# Changing a minibinder against a DUF3227 protein

The target is a DUF3227 domain-containing protein from a Candidatus Bathyarchaeota archaeon.

Target sequence: MSISTAALSFDSLVEAAVREAITRTLGEDVWKAIGFYFDPKQAASNPEAFSSILDKMFGSGSRVLQKLITEALLKKVGSLAVVDKQGRSFFDWIQIAKAKFSSNLNNLTQKVH

Starting binder sequence: EEEEEEEEEEEFEGLSESFYKDVFKNLSFLIDLLKEKLERKKKGGDREKAKEALERLLKFYERRGPRTSSKALKEVAEKVIEYIRRALRQ

Computed backbone of the complex, before any changes:
Amino acid sequence: MSISTAALSFDSLVEAAVREAITRTLGEDVWKAIGFYFDPKQAASNPEAFSSILDKMFGSGSRVLQKLITEALLKKVGSLAVVDKQGRSFFDWIQIAKAKFSSNLNNLTQKVH
Amino acid sequence: EEEEEEEEEEEFEGLSESFYKDVFKNLSFLIDLLKEKLERKKKGGDREKAKEALERLLKFYERRGPRTSSKALKEVAEKVIEYIRRALRQ
Repeated sequence: MSISTAALSFDSLVEAAVREAITRTLGEDVWKAIGFYFDPKQAASNPEAFSSILDKMFGSGSRVLQKLITEALLKKVGSLAVVDKQGRSFFDWIQIAKAKFSSNLNNLTQKVH
Repeated sequence: EEEEEEEEEEEFEGLSESFYKDVFKNLSFLIDLLKEKLERKKKGGDREKAKEALERLLKFYERRGPRTSSKALKEVAEKVIEYIRRALRQ
């Protein structure tokens, strides 16, 4: 019954958030088409490069998509943070979500001790 | 003919036509990259994947372009559709 949820990685949560945001706004065909260009898990490993690619693909619509991705990701990591007009970058939001994810893992292992 | 038991498009229909205009216009960057892969790659996986991606983007524009009330968006979609069709005819 272990926490084999360790097989769920932060990268996979980011990928799911990207997929959710894009399929809900633009549909499955767009989602599948962009998969031939880049790996959505890159949003976790190199958020600045990923946001730059989104800017090129979607123009100012990229900001809407980045907000939606961030909102979906925050829900997946259990954060109550609200994406608003604070001007934080996509990179900053990914780091916030990653810190929450890591804290959740720490709490699980430390509560055993 | 076509029932639309549209499930309430929910929050996604709250997105503006400005958002879709930007998407329609700027996806041309991805289309150019896919077209380049289609034209420069030998037969095989990457070429076939690029063709499939272009076909999916064509479906996207064909579905959304005619349904918009924006004349500017229709014009962008028509130009992109023609561009994709030409690339696929290679």

All structures and binding effects here are predicted rather than measured, and they may be mistaken.

## Step 1: N26S/L34F

Binder N26 rests against target F58 and G59, and binder L34 against target F36. Does N26S/L34F bring about stronger binding than that of the starting design?

Yes, stronger binding is predicted, and this becomes the parent sequence, the base for further changes. S26 still touches target F58 and hydrogen-bonds to the G59 backbone, while F34 meets target F36. The new bond or the aromatic pairing could be responsible.

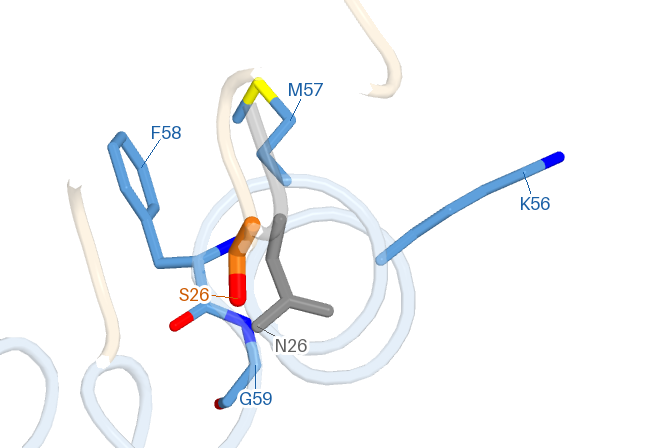
N26S beside target F58 and G59, with the old side chain gray, the new one orange and target residues blue. Dashes in these pictures mark polar contacts in a single prediction; some don't hold up in repeat predictions, and the text doesn't count them.

## Step 2: E13K/F19Y/F34K/F60W

Binder E13 only grazes the target. F19 touches target L26, G61, V64 and L65, F34 touches target F36, and F60 touches target L26 and V30. Would E13K/F19Y/F34K/F60W be a step backward?

Yes, predicted binding worsens greatly. No reliable bound arrangement emerges, so the new contacts are unknown. Altering three phenylalanines at once may disrupt too much nonpolar packing.

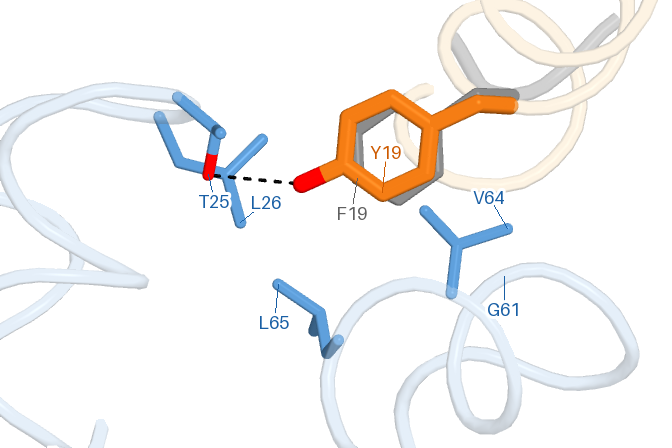
F19Y with target L26, G61, V64 and L65.

## Step 3: F19I/D22I/S26E/F60I

Binder F19 and F60 both touch target L26, while D22 and S26 hydrogen-bond to target S60 and G59, respectively. True or false: F19I/D22I/S26E/F60I strengthens binding?

False; computed binding gets far weaker, and the binder cannot be placed with confidence. Losing two rings and disturbing two hydrogen-bonding positions could both contribute.

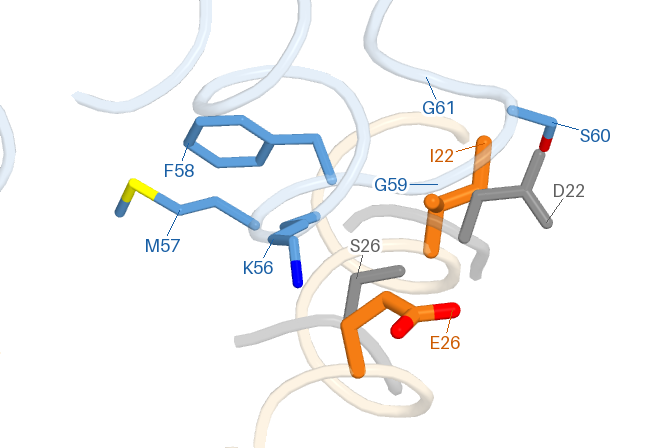
S26E and D22I near target F58, G59 and S60.

## Step 4: D22E/R64L

Binder D22 hydrogen-bonds to target S60, and R64 to the backbone of target T25. Would you expect D22E/R64L to loosen the binder's hold?

No, the modelled hold is about the same, and the parent sequence stays. E22 only brushes the target and L64 makes no lasting contact, suggesting that neither bond is essential.

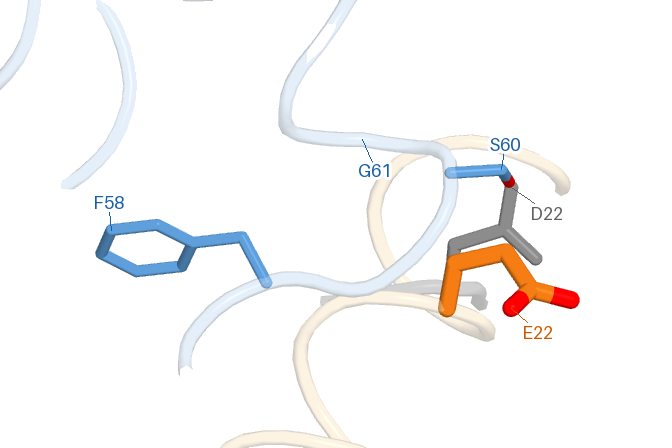
D22E with target F58, S60 and G61.

## Step 5: L15V/S26N

Binder L15, in a loop, leans on target T25, and S26 contacts target F58 and G59. Does L15V/S26N give stronger binding than the parent sequence?

No; predicted binding roughly matches that of the parent sequence, which is kept. V15 still reaches target T25, and N26 touches target F58 and G59 without the hydrogen bond. This hints that L34F matters more in step 1, though neither step isolates it.

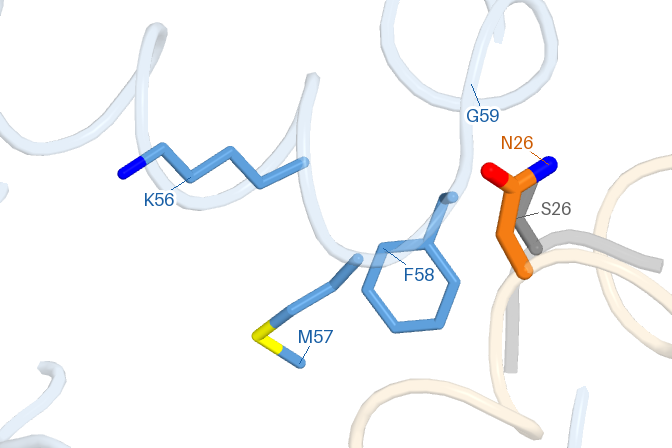
S26N beside target F58 and G59.

## Step 6: D22E/R56Y

Binder D22 bonds to target S60. Binder R56 forms a salt bridge with target D29 but also lies against the target's positive K32. Would D22E/R56Y be a step backward?

No, it is a predicted step forward, and both changes enter the parent sequence. E22 rests on target G59 and S60, while Y56 spans target D29, K32, A33 and F36. Broader packing and relief of charge repulsion may outweigh the lost salt bridge, though E22 could also contribute.

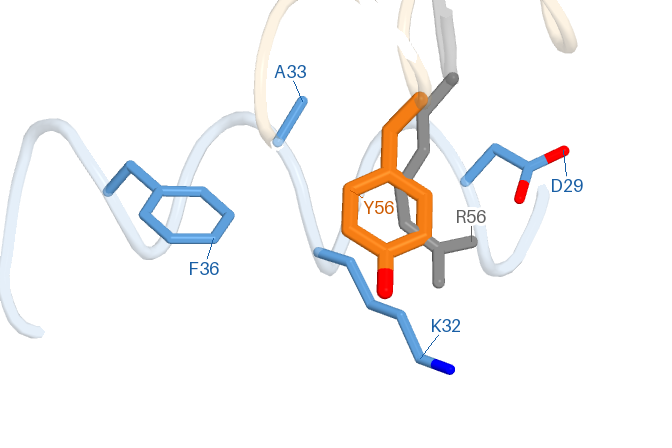
R56Y with target D29, K32, A33 and F36.

## Step 7: E13Q/F29W/L57Y/R63E

Binder E13 skims target R24, F29 touches target Y37 and K56, L57 sits on target A33, and R63 forms a salt bridge with target D29. True or false: E13Q/F29W/L57Y/R63E strengthens binding?

False; predicted binding is much weaker, with no dependable complex to inspect. Plausibly, E63 repels target D29, or tyrosine is too bulky at binder position 57.

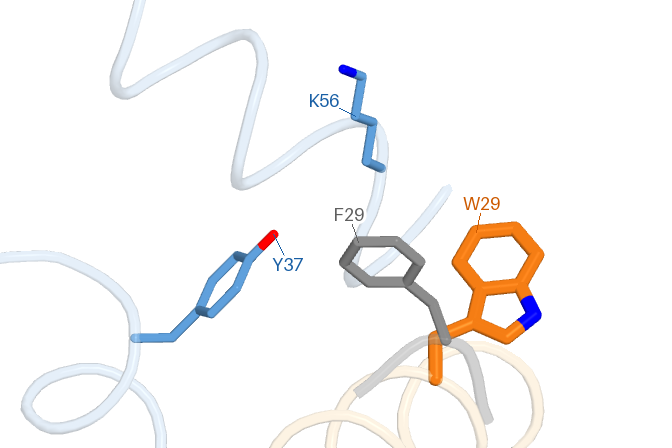
F29W beside target Y37 and K56.

## Step 8: Y20R/F34L

Binder Y20 hydrogen-bonds to the target's T25 backbone and lies against its L26, while F34 meets target F36. Would you expect Y20R/F34L to loosen the hold?

Yes, the computed hold loosens sharply, leaving the binder's placement uncertain. The starting design docks with leucine at position 34, so losing Y20 is the likelier cause.

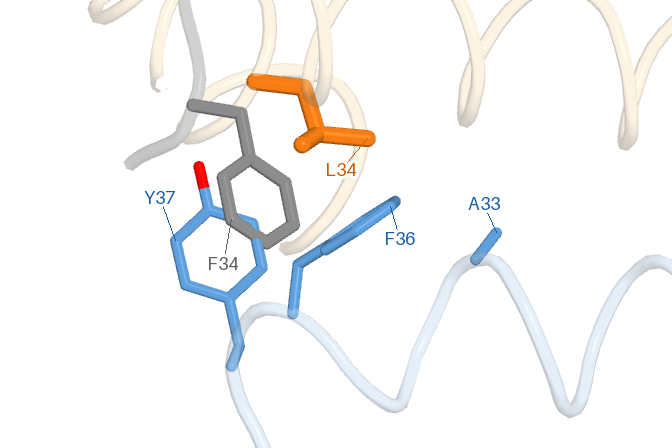
F34L with target A33, F36 and Y37.

## Step 9: F29W/L33K/K59R/A87I

Binder F29 touches target Y37 and K56, L33 touches target Y37, and K59 touches target D29; A87 has no stable contact. Does F29W/L33K/K59R/A87I bring about stronger binding?

Yes, stronger binding is predicted, and all four changes join the parent sequence. W29 additionally reaches target M57, K33 stays against target Y37, R59 gains a salt bridge with target D29, and I87 remains off the interface. The larger ring and the charge pair are plausible contributors. The drop in step 7 therefore probably stems from the changes accompanying F29W there.

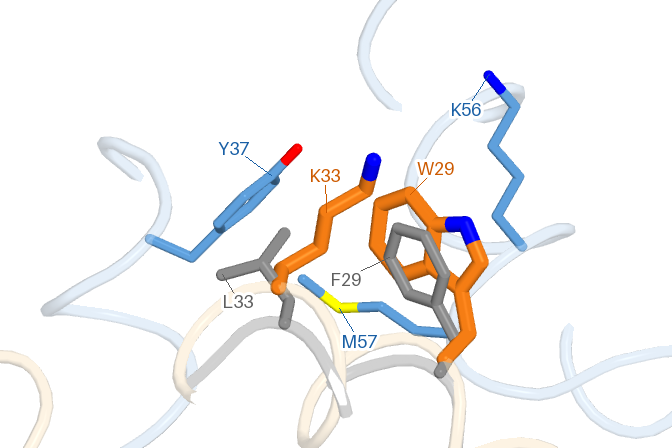
F29W and L33K with target Y37, K56 and M57.

## Step 10: L15Y/Y20R/F34S/R64Q

Binder L15, Y20 and R64 all contact target T25, and F34 now lies against target F36 and Y37. Would L15Y/Y20R/F34S/R64Q set the binder back?

Yes, modelled binding worsens. Y15 extends to target V64 and L68, and S34 hydrogen-bonds to target Y37, but R20 and Q64 make no lasting contact. The gains apparently cannot replace the aromatic packing of binder Y20 and F34.

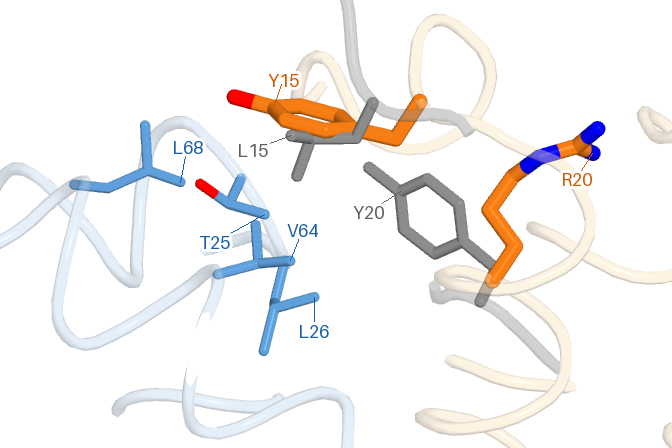
L15Y and Y20R with target T25, L26, V64 and L68.

## Step 11: F12P/S28D

In the parent sequence, neither loop residue F12 nor first-helix residue S28 consistently touches the target. True or false: F12P/S28D strengthens binding?

False; predicted binding is essentially unchanged, and the changes are dropped. P12 and D28 also lack stable contacts, which probably explains the indifference.

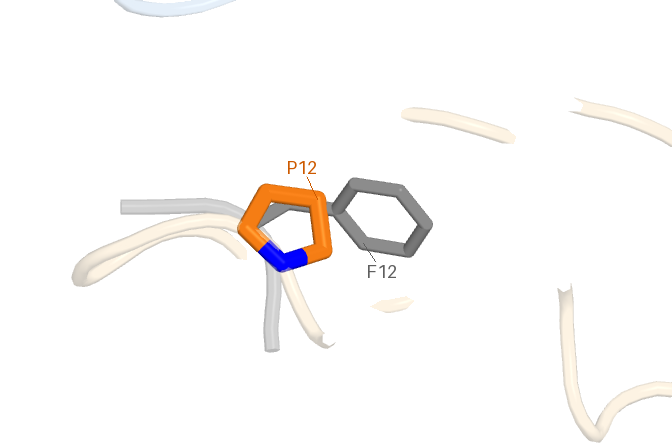
F12P, with no target residue near enough to draw.

## Step 12: V23A/F60L

Binder V23 nestles against target L26 and F58, and binder F60 against target L26 and V30. Would you expect V23A/F60L to loosen the hold?

Yes, the predicted hold loosens greatly. A23 hardly reaches the target, and L60 keeps target V30 but loses L26. Shrinking both side chains likely leaves this hydrophobic patch poorly covered.

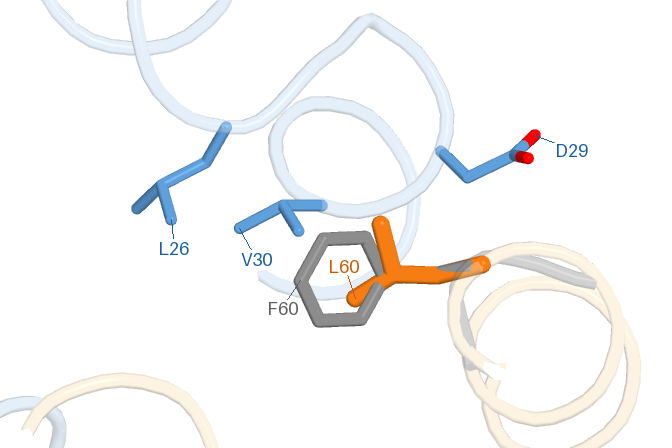
F60L with target L26, D29 and V30.

## Step 13: Y20S/R64Y

Binder Y20 and R64 both hydrogen-bond to the target's T25 backbone, and Y20 also covers target L26. Would Y20S/R64Y be a step backward?

Yes, computed binding is far worse. S20 loses steady contact, and Y64 merely grazes target L26. Since step 4 tolerates losing R64, the missing Y20 is the stronger suspect.

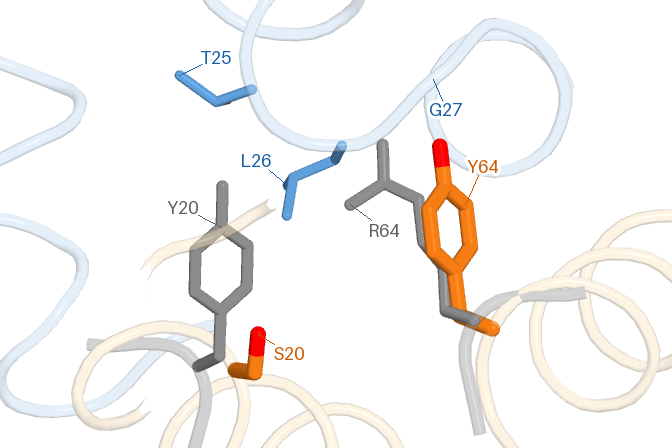
R64Y and Y20S near target T25, L26 and G27.

## Step 14: E13R/L15V/E52Q/A53S

Binder E13 brushes target R24, and L15 touches target T25. In the binder's second helix, E52 meets target F36, and A53 meets target A33 and F36. Does E13R/L15V/E52Q/A53S bring about stronger binding?

No, predicted binding weakens. R13 has no stable contact, and V15 retains target T25. S53 hydrogen-bonds to the target's A33 backbone, but binder positions 52, 53 and 56 all lose packing against target F36, which may explain the decline.

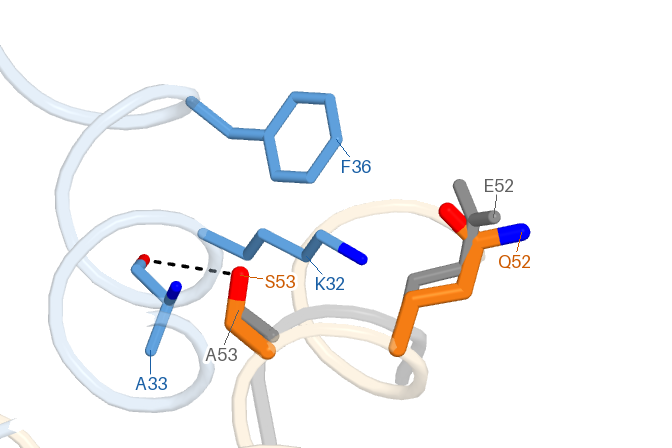
A53S and E52Q with target K32, A33 and F36.

## Step 15: E52D/F60L

Binder E52 lies against target F36, and F60 against target L26 and V30. True or false: E52D/F60L strengthens binding?

False; modelled binding gets weaker. D52 keeps target F36, but neither L60 nor binder F19 now packs against target L26, pointing to F60L as the likely cause. The larger drop in step 12 suggests that V23A carries its own cost.

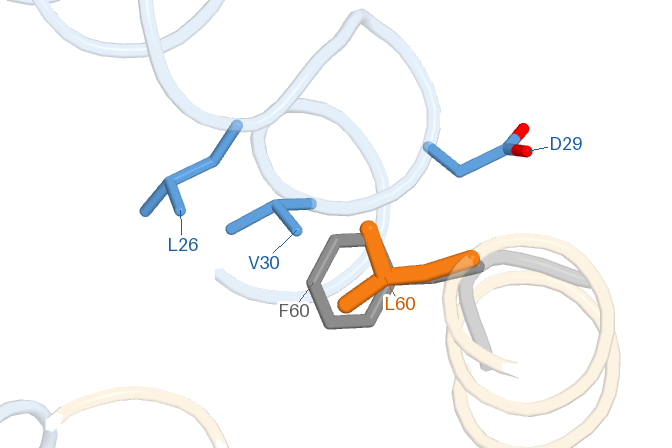
F60L beside target L26, D29 and V30.

## Step 16: E39I/K79E

Binder E39, in the first helix, and K79, in the third, make no lasting target contact. Would you expect E39I/K79E to loosen the hold?

No, the predicted hold is about the same, and the parent sequence stays. Neither new residue engages the target, so there is probably little to gain or lose.

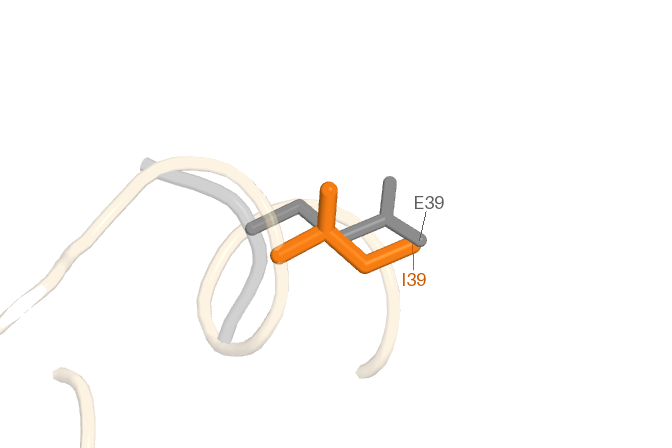
E39I, with no target residue near enough to draw.

## What this target wants from a binder

The best design comes from step 9 and is predicted to bind far better than the start. It carries D22E/N26S/F29W/L33K/L34F/R56Y/K59R/A87I.

Final binder sequence: EEEEEEEEEEEFEGLSESFYKEVFKSLSWLIDKFKEKLERKKKGGDREKAKEALEYLLRFYERRGPRTSSKALKEVAEKVIEYIRRILRQ

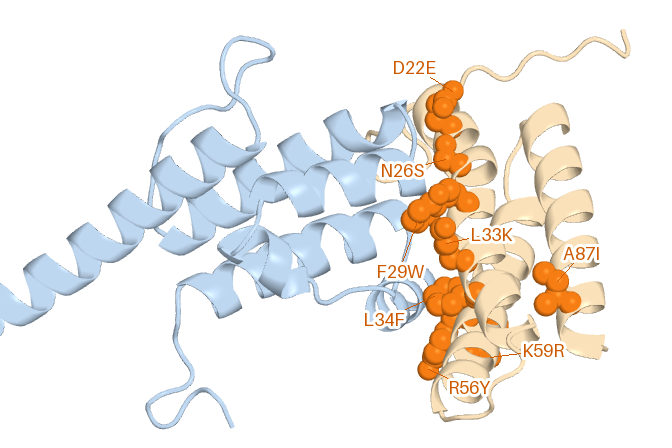
The final complex, with the target pale blue, the binder pale orange and side chains that differ from the start as orange spheres.

The predictions favor full hydrophobic coverage of target L26 and nearby V30, F58, V64 and L65, supplied by binder F19, Y20, V23 and F60. Y20 also bonds to the target's T25 backbone. Around target F36, Y37 and M57, they favor aromatic side chains at binder positions 29, 34 and 56, with a small, nonpolar alanine at 53. Target D29 pairs well with arginines at binder positions 59 and 63.

The predictions argue against replacing binder Y20, shrinking V23 or F60, making position 34 or 53 polar, or placing a negative charge beside target D29. Binder positions 12, 28, 39 and 79 appear tolerant. Because the changes come in groups, each of these single-position preferences remains an inference.